Student: The target is a bacterial OmpR/PhoB-type domain-containing protein, or possibly one domain of it: MLILTFEDSEEEILNHIISCVNTGARAFQVIENAKTNLSFNGLEIDNINRLVRKQKQEIDLTFTEFEILYLLANNLGRVFSKEQIYDIVWKESYSGDYNIVMSHIRNLREKIEDNPSKPIYIQTVWGVGYRFNKNLSSGL

The starting minibinder is: SNPGDEKRTIRFTVRLKSGEILDITITIITDENGNERIFIKIVREDGSVLWVIIYVTEDSVTVYKLN

Predicted starting complex, target first:
């Protein structure tokens, strides 16, 4: 049920679409990429300049590695499945091998974790997905 | 998409009161349990793109506004 209308703004269009799917008493939330700078135990993430530093040293991440890191770190403690990470980072419905997400996570860990075998930043929640550790001290 | 998923794509344009034309693509993926993943792409006249992803379950609606 989509209606072509003249609207005052793109936000009004989005609100109409959301109203079409949110019918009834459901838990509702909106998540936005709002934070520009994040810092956790010496890992610094600058979303404006797309820069990552570990112990004040710049770390070269691929576009995809940065997008995954920022997604997780911006949503501290939220668990994302491989499917959700793919959807959000690639911005398309999955049509291939979700294992590509696992490969990017492995490469990301090799670059940012002190011990990739025992990661402290990007945690696996077995059977569910991945999350950024919510127990890290900000700015320390 | 996974086997058993249904996929529907809807494309349309909208003219805002400012005169700007937006190109909108909505892709809806519904799994066997009726859960939906909705991908919304809004292309502005300057070429910039707004992505929105909506996850709908029986109990929840979660909206990710990207960019």
């Amino acid at each position: 049920m989509l209606i072509l209308t003249f609207e005052d703004s793109e936000e009004e269009i989005l609100n109409h679409i959301i109203s079409c799917v949110n019918t009834g008493a459901r838990a509702f939330q909106v998540i936005e990429n709002a934070k520009t700078n994040l810092s956790f135990n010496g890992l610094e993430i600058d979303n404006i300049n797309r820069l990552v530093r570990k112990q004040k040293q710049e770390i070269d991440l691929t576009f995809t590695e940065f997008e995954i890191l920022y997604l997780l770190a911006n949503n501290l403690g939220r668990v994302f499945s491989k499917e959700q990470i793919y959807d959000i980072v690639w911005k398309e419905s999955y049509s291939g091998d979700y294992n590509i997400v696992m490969s990017h996570i492995r490469n990301l860990r090799e670059k940012i974790e002190d011990n990739p075998s025992k990661p402290i930043y990007i945690q696996t929640v077995w059977g569910v997905g991945y999350r950024f550790n919510k127990n890290l001290s900000s700015g320390l | 998409s996974n086997p058993g998923d249904e996929k529907r794509t809807i494309r349309f344009t909208v003219r805002l009161k400012s005169g700007e034309i937006l190109d909108i693509t909505i892709t809806i993926i519904t799994d066997e349990n009726g859960n939906e993943r909705i991908f919304i792409k809004i292309v502005r006249e300057d070429g910039s793109v707004l992505w929105v992803i909506i996850y709908v379950t029986e109990d929840s609606v979660t909206v990710y506004k990207l960019n």

Where does it sit?

Tutor: Its sheet covers the target helix bearing L14, I17 and V21, and its fifth strand pairs with target A27 to I31. It also meets the target's N-terminal loop and a patch from F80 to Y94. Every structure and binding outcome here is a computer prediction, not a measurement.

Student: Call the best design so far the parent sequence. Would T13→I with L16→D leave the binder binding any differently?

Tutor: Yes, it is predicted to bind more strongly. On the first strand, T13 only grazes target L4, whereas I13 packs against target M1 and I3 and forms a backbone hydrogen bond with L4. D16 keeps leucine's contact with target S9 but loses E7. Better pairing with the target's nonpolar N-terminus may explain the gain, though neither replacement is tested alone. Both carry forward.

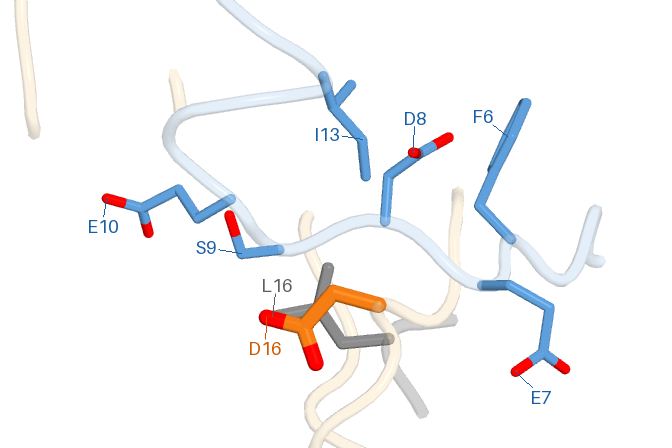
L16→D near target E7, S9 and E10, with the old side chain gray, the new one orange and target residues blue. Each close-up shows one of several predicted models, with close polar atoms joined by dashes; the text goes by what most predictions agree on, which may be fewer bonds.

Student: How do F39→L and K65→E alter recognition of the target?

Tutor: Predicted recognition worsens sharply, with no reliable placement of the binder. In the parent sequence, third-strand F39 lies against target D87 and K91 to S93, and fifth-strand K65 against target V30 and E32. Leucine may cover less surface, and glutamate may repel E32.

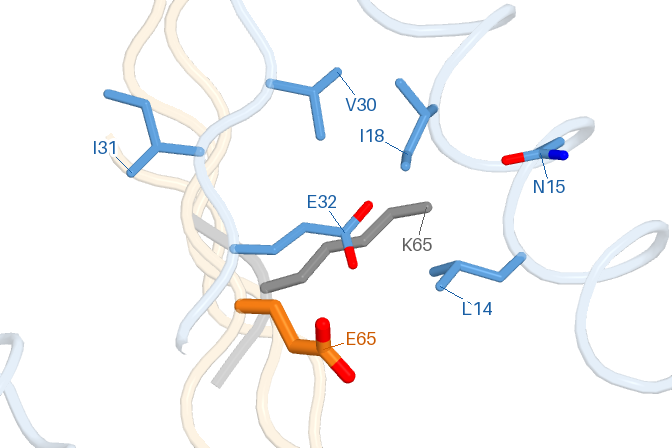
K65→E laid onto the parent sequence's pose, near target V30, I31 and E32.

Student: Can you tell me whether D16→Y with V52→A improves or worsens binding?

Tutor: It worsens predicted binding. Y16 extends from target S9 across F6, E7 and D8, but neighbouring binder K17 loses its backbone bond to D8. On the fourth strand, A52 still touches target L14, with less bulk. Those costs may outweigh the tyrosine's added contacts.

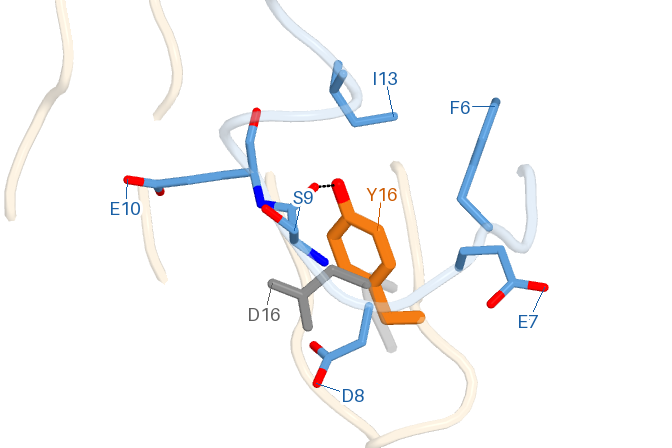
D16→Y beside target F6 through E10.

Student: Does the design with V14→I and Y64→S weaken or strengthen the association?

Tutor: It greatly weakens the modelled association, leaving no trustworthy pose. In the parent sequence, first-strand V14 meets target L4 and F6, while fifth-strand Y64 rests against target I31, F80 and I88. Serine probably cannot fill that hydrophobic patch, though the larger I14 may also contribute.

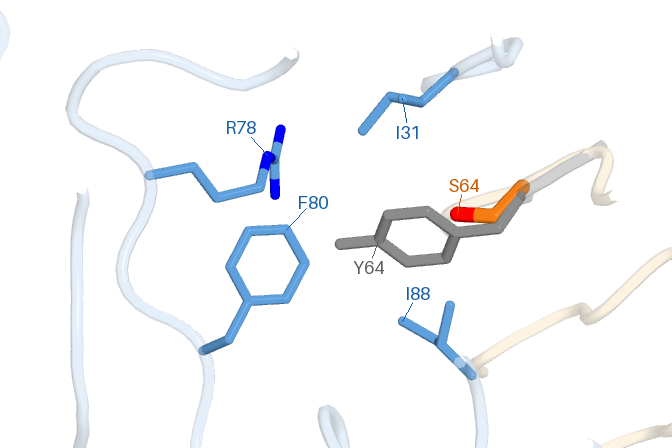
Y64→S laid onto the parent sequence's pose, near target I31, F80 and I88.

Student: Say what I21→M with L66→Q does to the interaction.

Tutor: It loosens the predicted interaction. Second-strand M21 settles against target I3, which isoleucine only brushes. Near the binder's C-terminus, L66 packs against target I88 and K91, whereas Q66 just hydrogen-bonds to K91. That bond may be poor compensation for nonpolar packing.

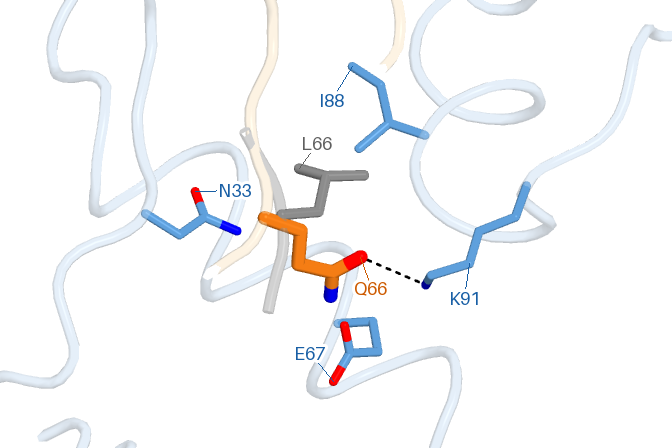
L66→Q near target N33, I88 and K91.

Student: For binding, is I26→V with R44→M an upgrade or a downgrade?

Tutor: A large predicted downgrade. Shortening I26 on the second strand loses steady contact with target I17. On the third, methionine cannot reproduce R44's salt bridge to target E10. Either loss could weaken the hold on this helix.

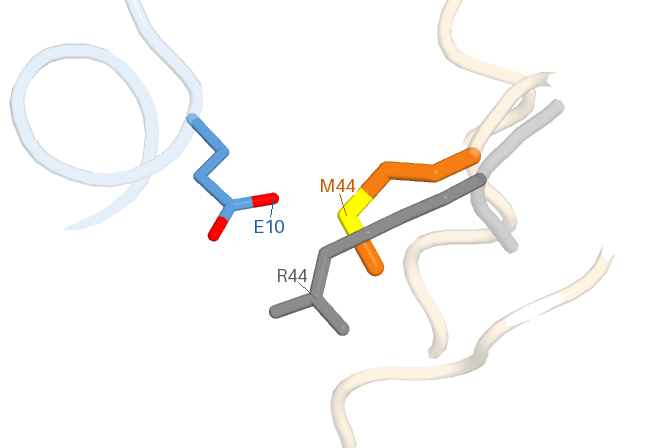
R44→M beside target E10.

Student: Would E58→F with K65→P bind any differently from the parent sequence?

Tutor: Yes, far more weakly in the prediction, and no dependable pose emerges. Binder loop residue E58 hardly reaches target R26, but the backbone of K65 hydrogen-bonds to target I31. Proline lacks an amide hydrogen and fits strands poorly, so it plausibly disrupts that pairing.

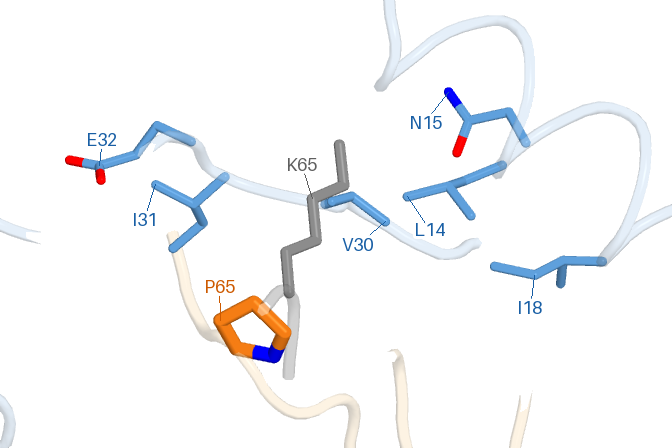
K65→P near target V30, I31 and E32.

Student: How do D59→G and L66→V alter recognition?

Tutor: Computed recognition worsens. In the binder's loop, G59 keeps the backbone bond to target A27, though it may add flexibility. V66 retains target K91 but loses I88, as glutamine does, suggesting that leucine's nonpolar reach matters.

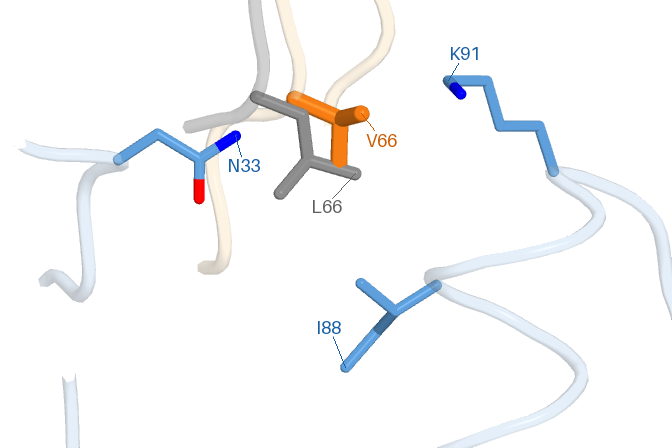
L66→V near target N33, I88 and K91.

Student: Does F39→Y with Y64→D improve or worsen binding?

Tutor: It greatly worsens predicted binding, and the binder's position becomes uncertain. Aspartate would put a charge against the hydrophobic target residues I31, F80 and I88. That seems the likelier problem, but Y39's added hydroxyl near target D87 and E92 cannot be judged separately.

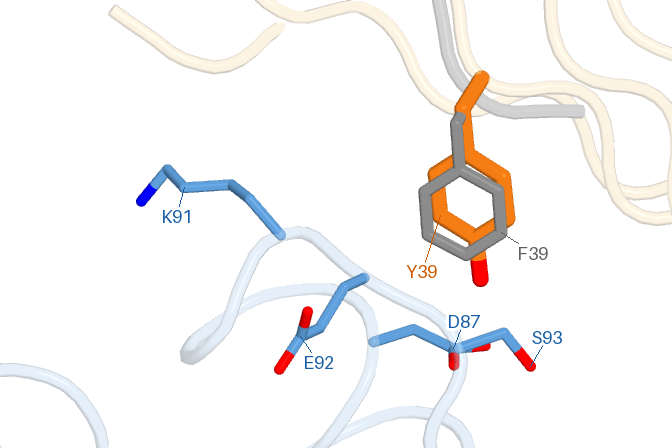
F39→Y laid onto the parent sequence's pose, near target D87, K91, E92 and S93.

Student: Do L22→H and F39→L weaken or strengthen the association?

Tutor: They are expected to weaken it severely, and no convincing complex forms. In the parent sequence, second-strand L22 leans on target E10, and histidine changes both its shape and polarity. Both designs containing F39→L fare badly, hinting that the ring matters against target K91 to S93, although each has another replacement.

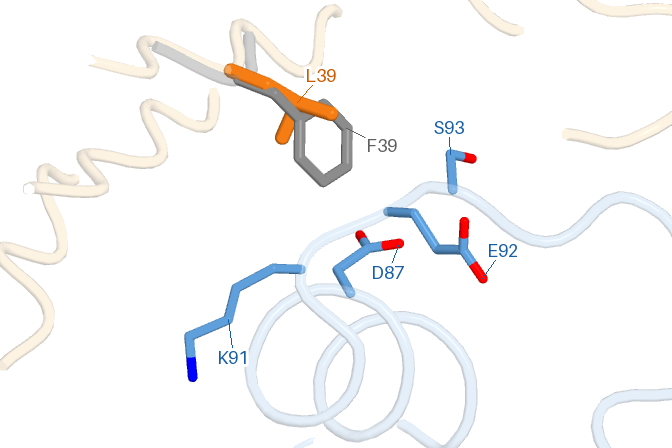
F39→L laid onto the parent sequence's pose, beside target D87 and K91 to S93.

Student: What do S60→R and Y64→V do to the interaction?

Tutor: They loosen the modelled interaction drastically, leaving no reliable geometry. Fifth-strand S60 skims target R26 and A27, so arginine could meet a like charge. Valine is hydrophobic, but probably too short to span target I31, F80 and I88 as Y64 does.

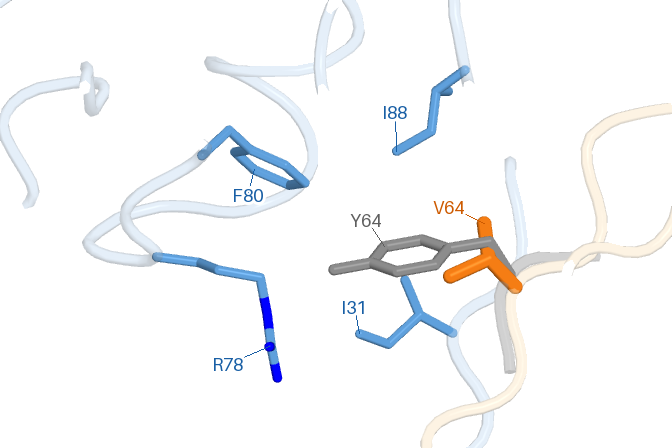
Y64→V laid onto the parent sequence's pose, near target I31, F80 and I88.

Student: Is S1→N with V63→M an upgrade or a downgrade?

Tutor: A steep downgrade in predicted binding. At the binder's tip, N1 turns glancing contacts into hydrogen bonds with target S93 and Y94. Fifth-strand M63 keeps valine's backbone pairing and its packing with target I18 and V30, but loses F28. Compact valine may fit better, though the contacts hardly explain so large a drop.

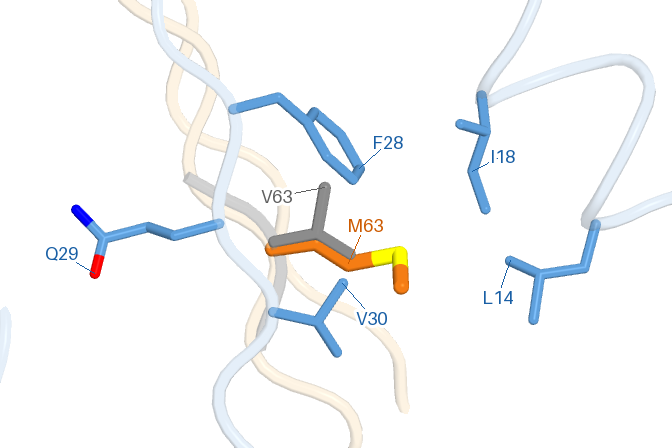
V63→M near target I18, F28 and V30.

Student: Would R44→K with E58→D leave the binder binding any differently?

Tutor: Yes, it is predicted to bind more weakly. K44 preserves the salt bridge to target E10, and D58, like glutamate, scarcely meets target R26. The contacts do not explain this decline.

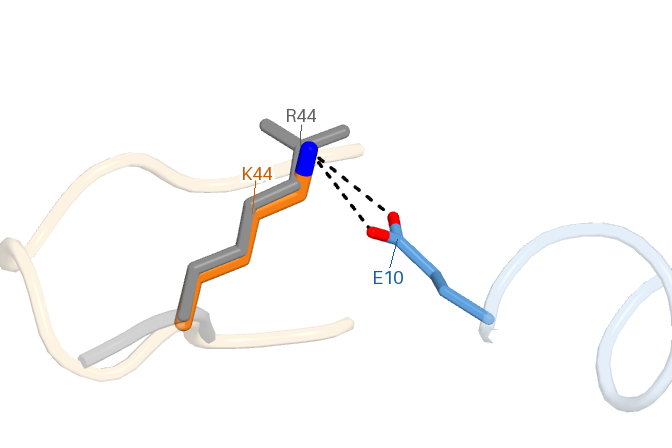
R44→K beside target E10.

Student: How do L50→R and S60→E alter recognition?

Tutor: Predicted recognition improves greatly. Fourth-strand L50 only brushes target E10 and L14, whereas R50 forms salt bridges with target E10 and E11. E60 gains a hydrogen bond to target Q29, and binder K65 also bridges to E11. Matching the helix's acidic end probably helps, though E60 may share the credit. Both replacements join the parent sequence.

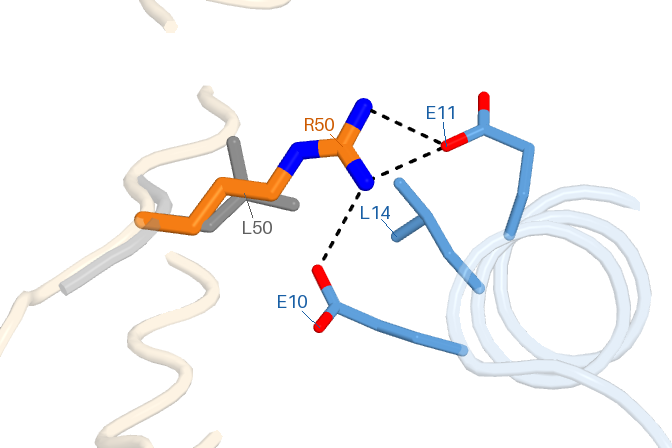
L50→R near target E10, E11 and L14.

Student: Can you tell me whether E58→R with Y64→F improves or worsens binding?

Tutor: Neither; the prediction looks neutral. R58 keeps a backbone-mediated bond to target R26, and F64 still covers target I31, F80 and I88. This suggests that the ring matters more than the hydroxyl. The parent sequence stays as it is.

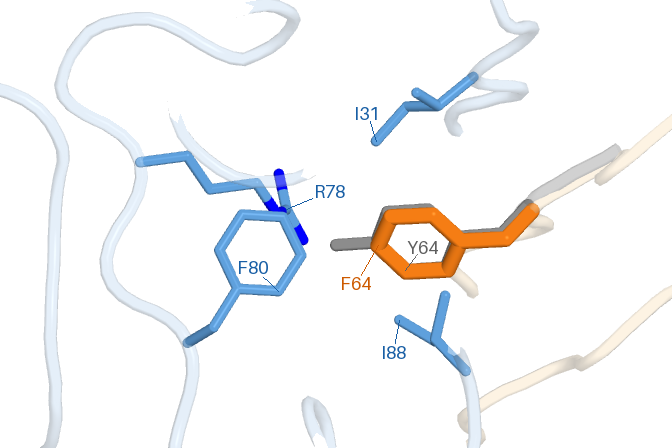
Y64→F near target I31, F80 and I88.

Student: Does S1→T with T57→Q weaken or strengthen the association?

Tutor: It weakens the computed association. T1 keeps the backbone bond to target Y94 but loses the bond to S93. On the fourth strand, Q57 gives up threonine's hydrogen bond to target R26. Small polar side chains may suit both spots better.

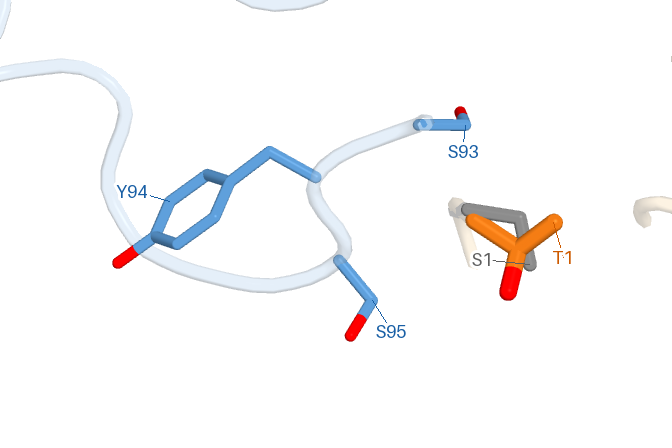
S1→T near target S93, Y94 and S95.

Student: Say what I42→V with I53→K does to the interaction.

Tutor: It greatly loosens the predicted interaction, and the binder shifts. Third-strand V42 now rests on target L14, which isoleucine only grazes. Fourth-strand I53 packs against target D87 and I88, but K53 instead hydrogen-bonds to target N47. The cost of burying a charge beside I88 may drive the move.

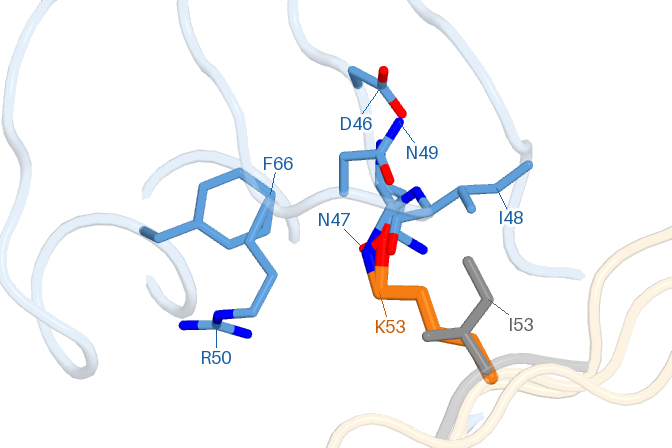
I53→K near target D46, N47 and I48, with the old binder laid onto the new pose.

Student: Is K17→M with L22→F an upgrade or a downgrade?

Tutor: A major downgrade in predicted binding. In the binder's loop, M17 keeps target E7 but loses D8, and its backbone bond moves to F6. F22 touches target I13 as well as E10, while binder I40 loses target L14. The rearranged loop pairing or the bulkier ring may disturb the fit.

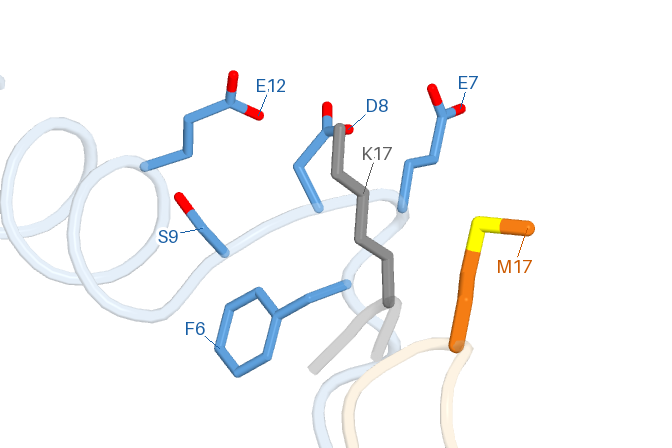
K17→M near target F6, E7 and D8.

Student: Which design comes out best overall?

Tutor: The one carrying T13→I, L16→D, L50→R and S60→E, which is predicted to bind far better than the start: SNPGDEKRTIRFIVRDKSGEILDITITIITDENGNERIFIKIVREDGSVRWVIIYVTEDEVTVYKLN

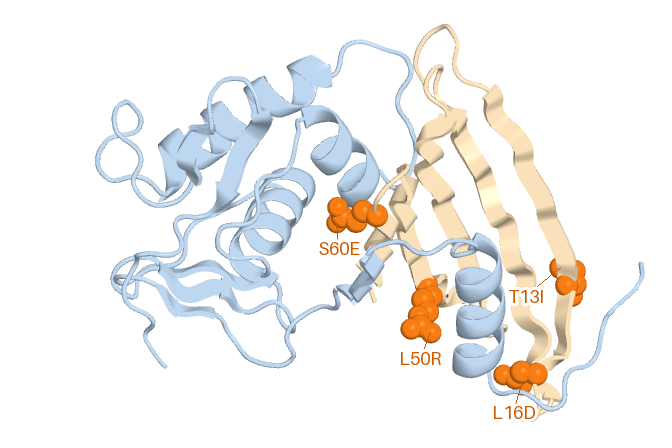
The whole final complex, with the target pale blue, the binder pale orange and side chains that differ from the start as orange spheres.

Student: What does this target want from a binder?

Tutor: The replacements come in pairs, so individual preferences are inferences. The predictions favor backbone pairing at both edges of the sheet: binder I13, R15 and K17 along the target's N-terminus, and binder V61, V63 and K65 along target A27 to I31.

They favor an aromatic ring at binder position 64 against target I31, F80 and I88, with binder F39, I53 and L66 packing nearby, and nonpolar I26 and V63 against the target helix. The target's acidic E10 and E11 suit binder R44, R50 and K65, while binder S1, T57 and E60 supply hydrogen bonds.

They disfavor small or charged residues in the hydrophobic contacts, proline in a paired strand, and the loss of positive charge near target glutamates. Even conservative replacements, or ones that add contacts, can lower predicted binding.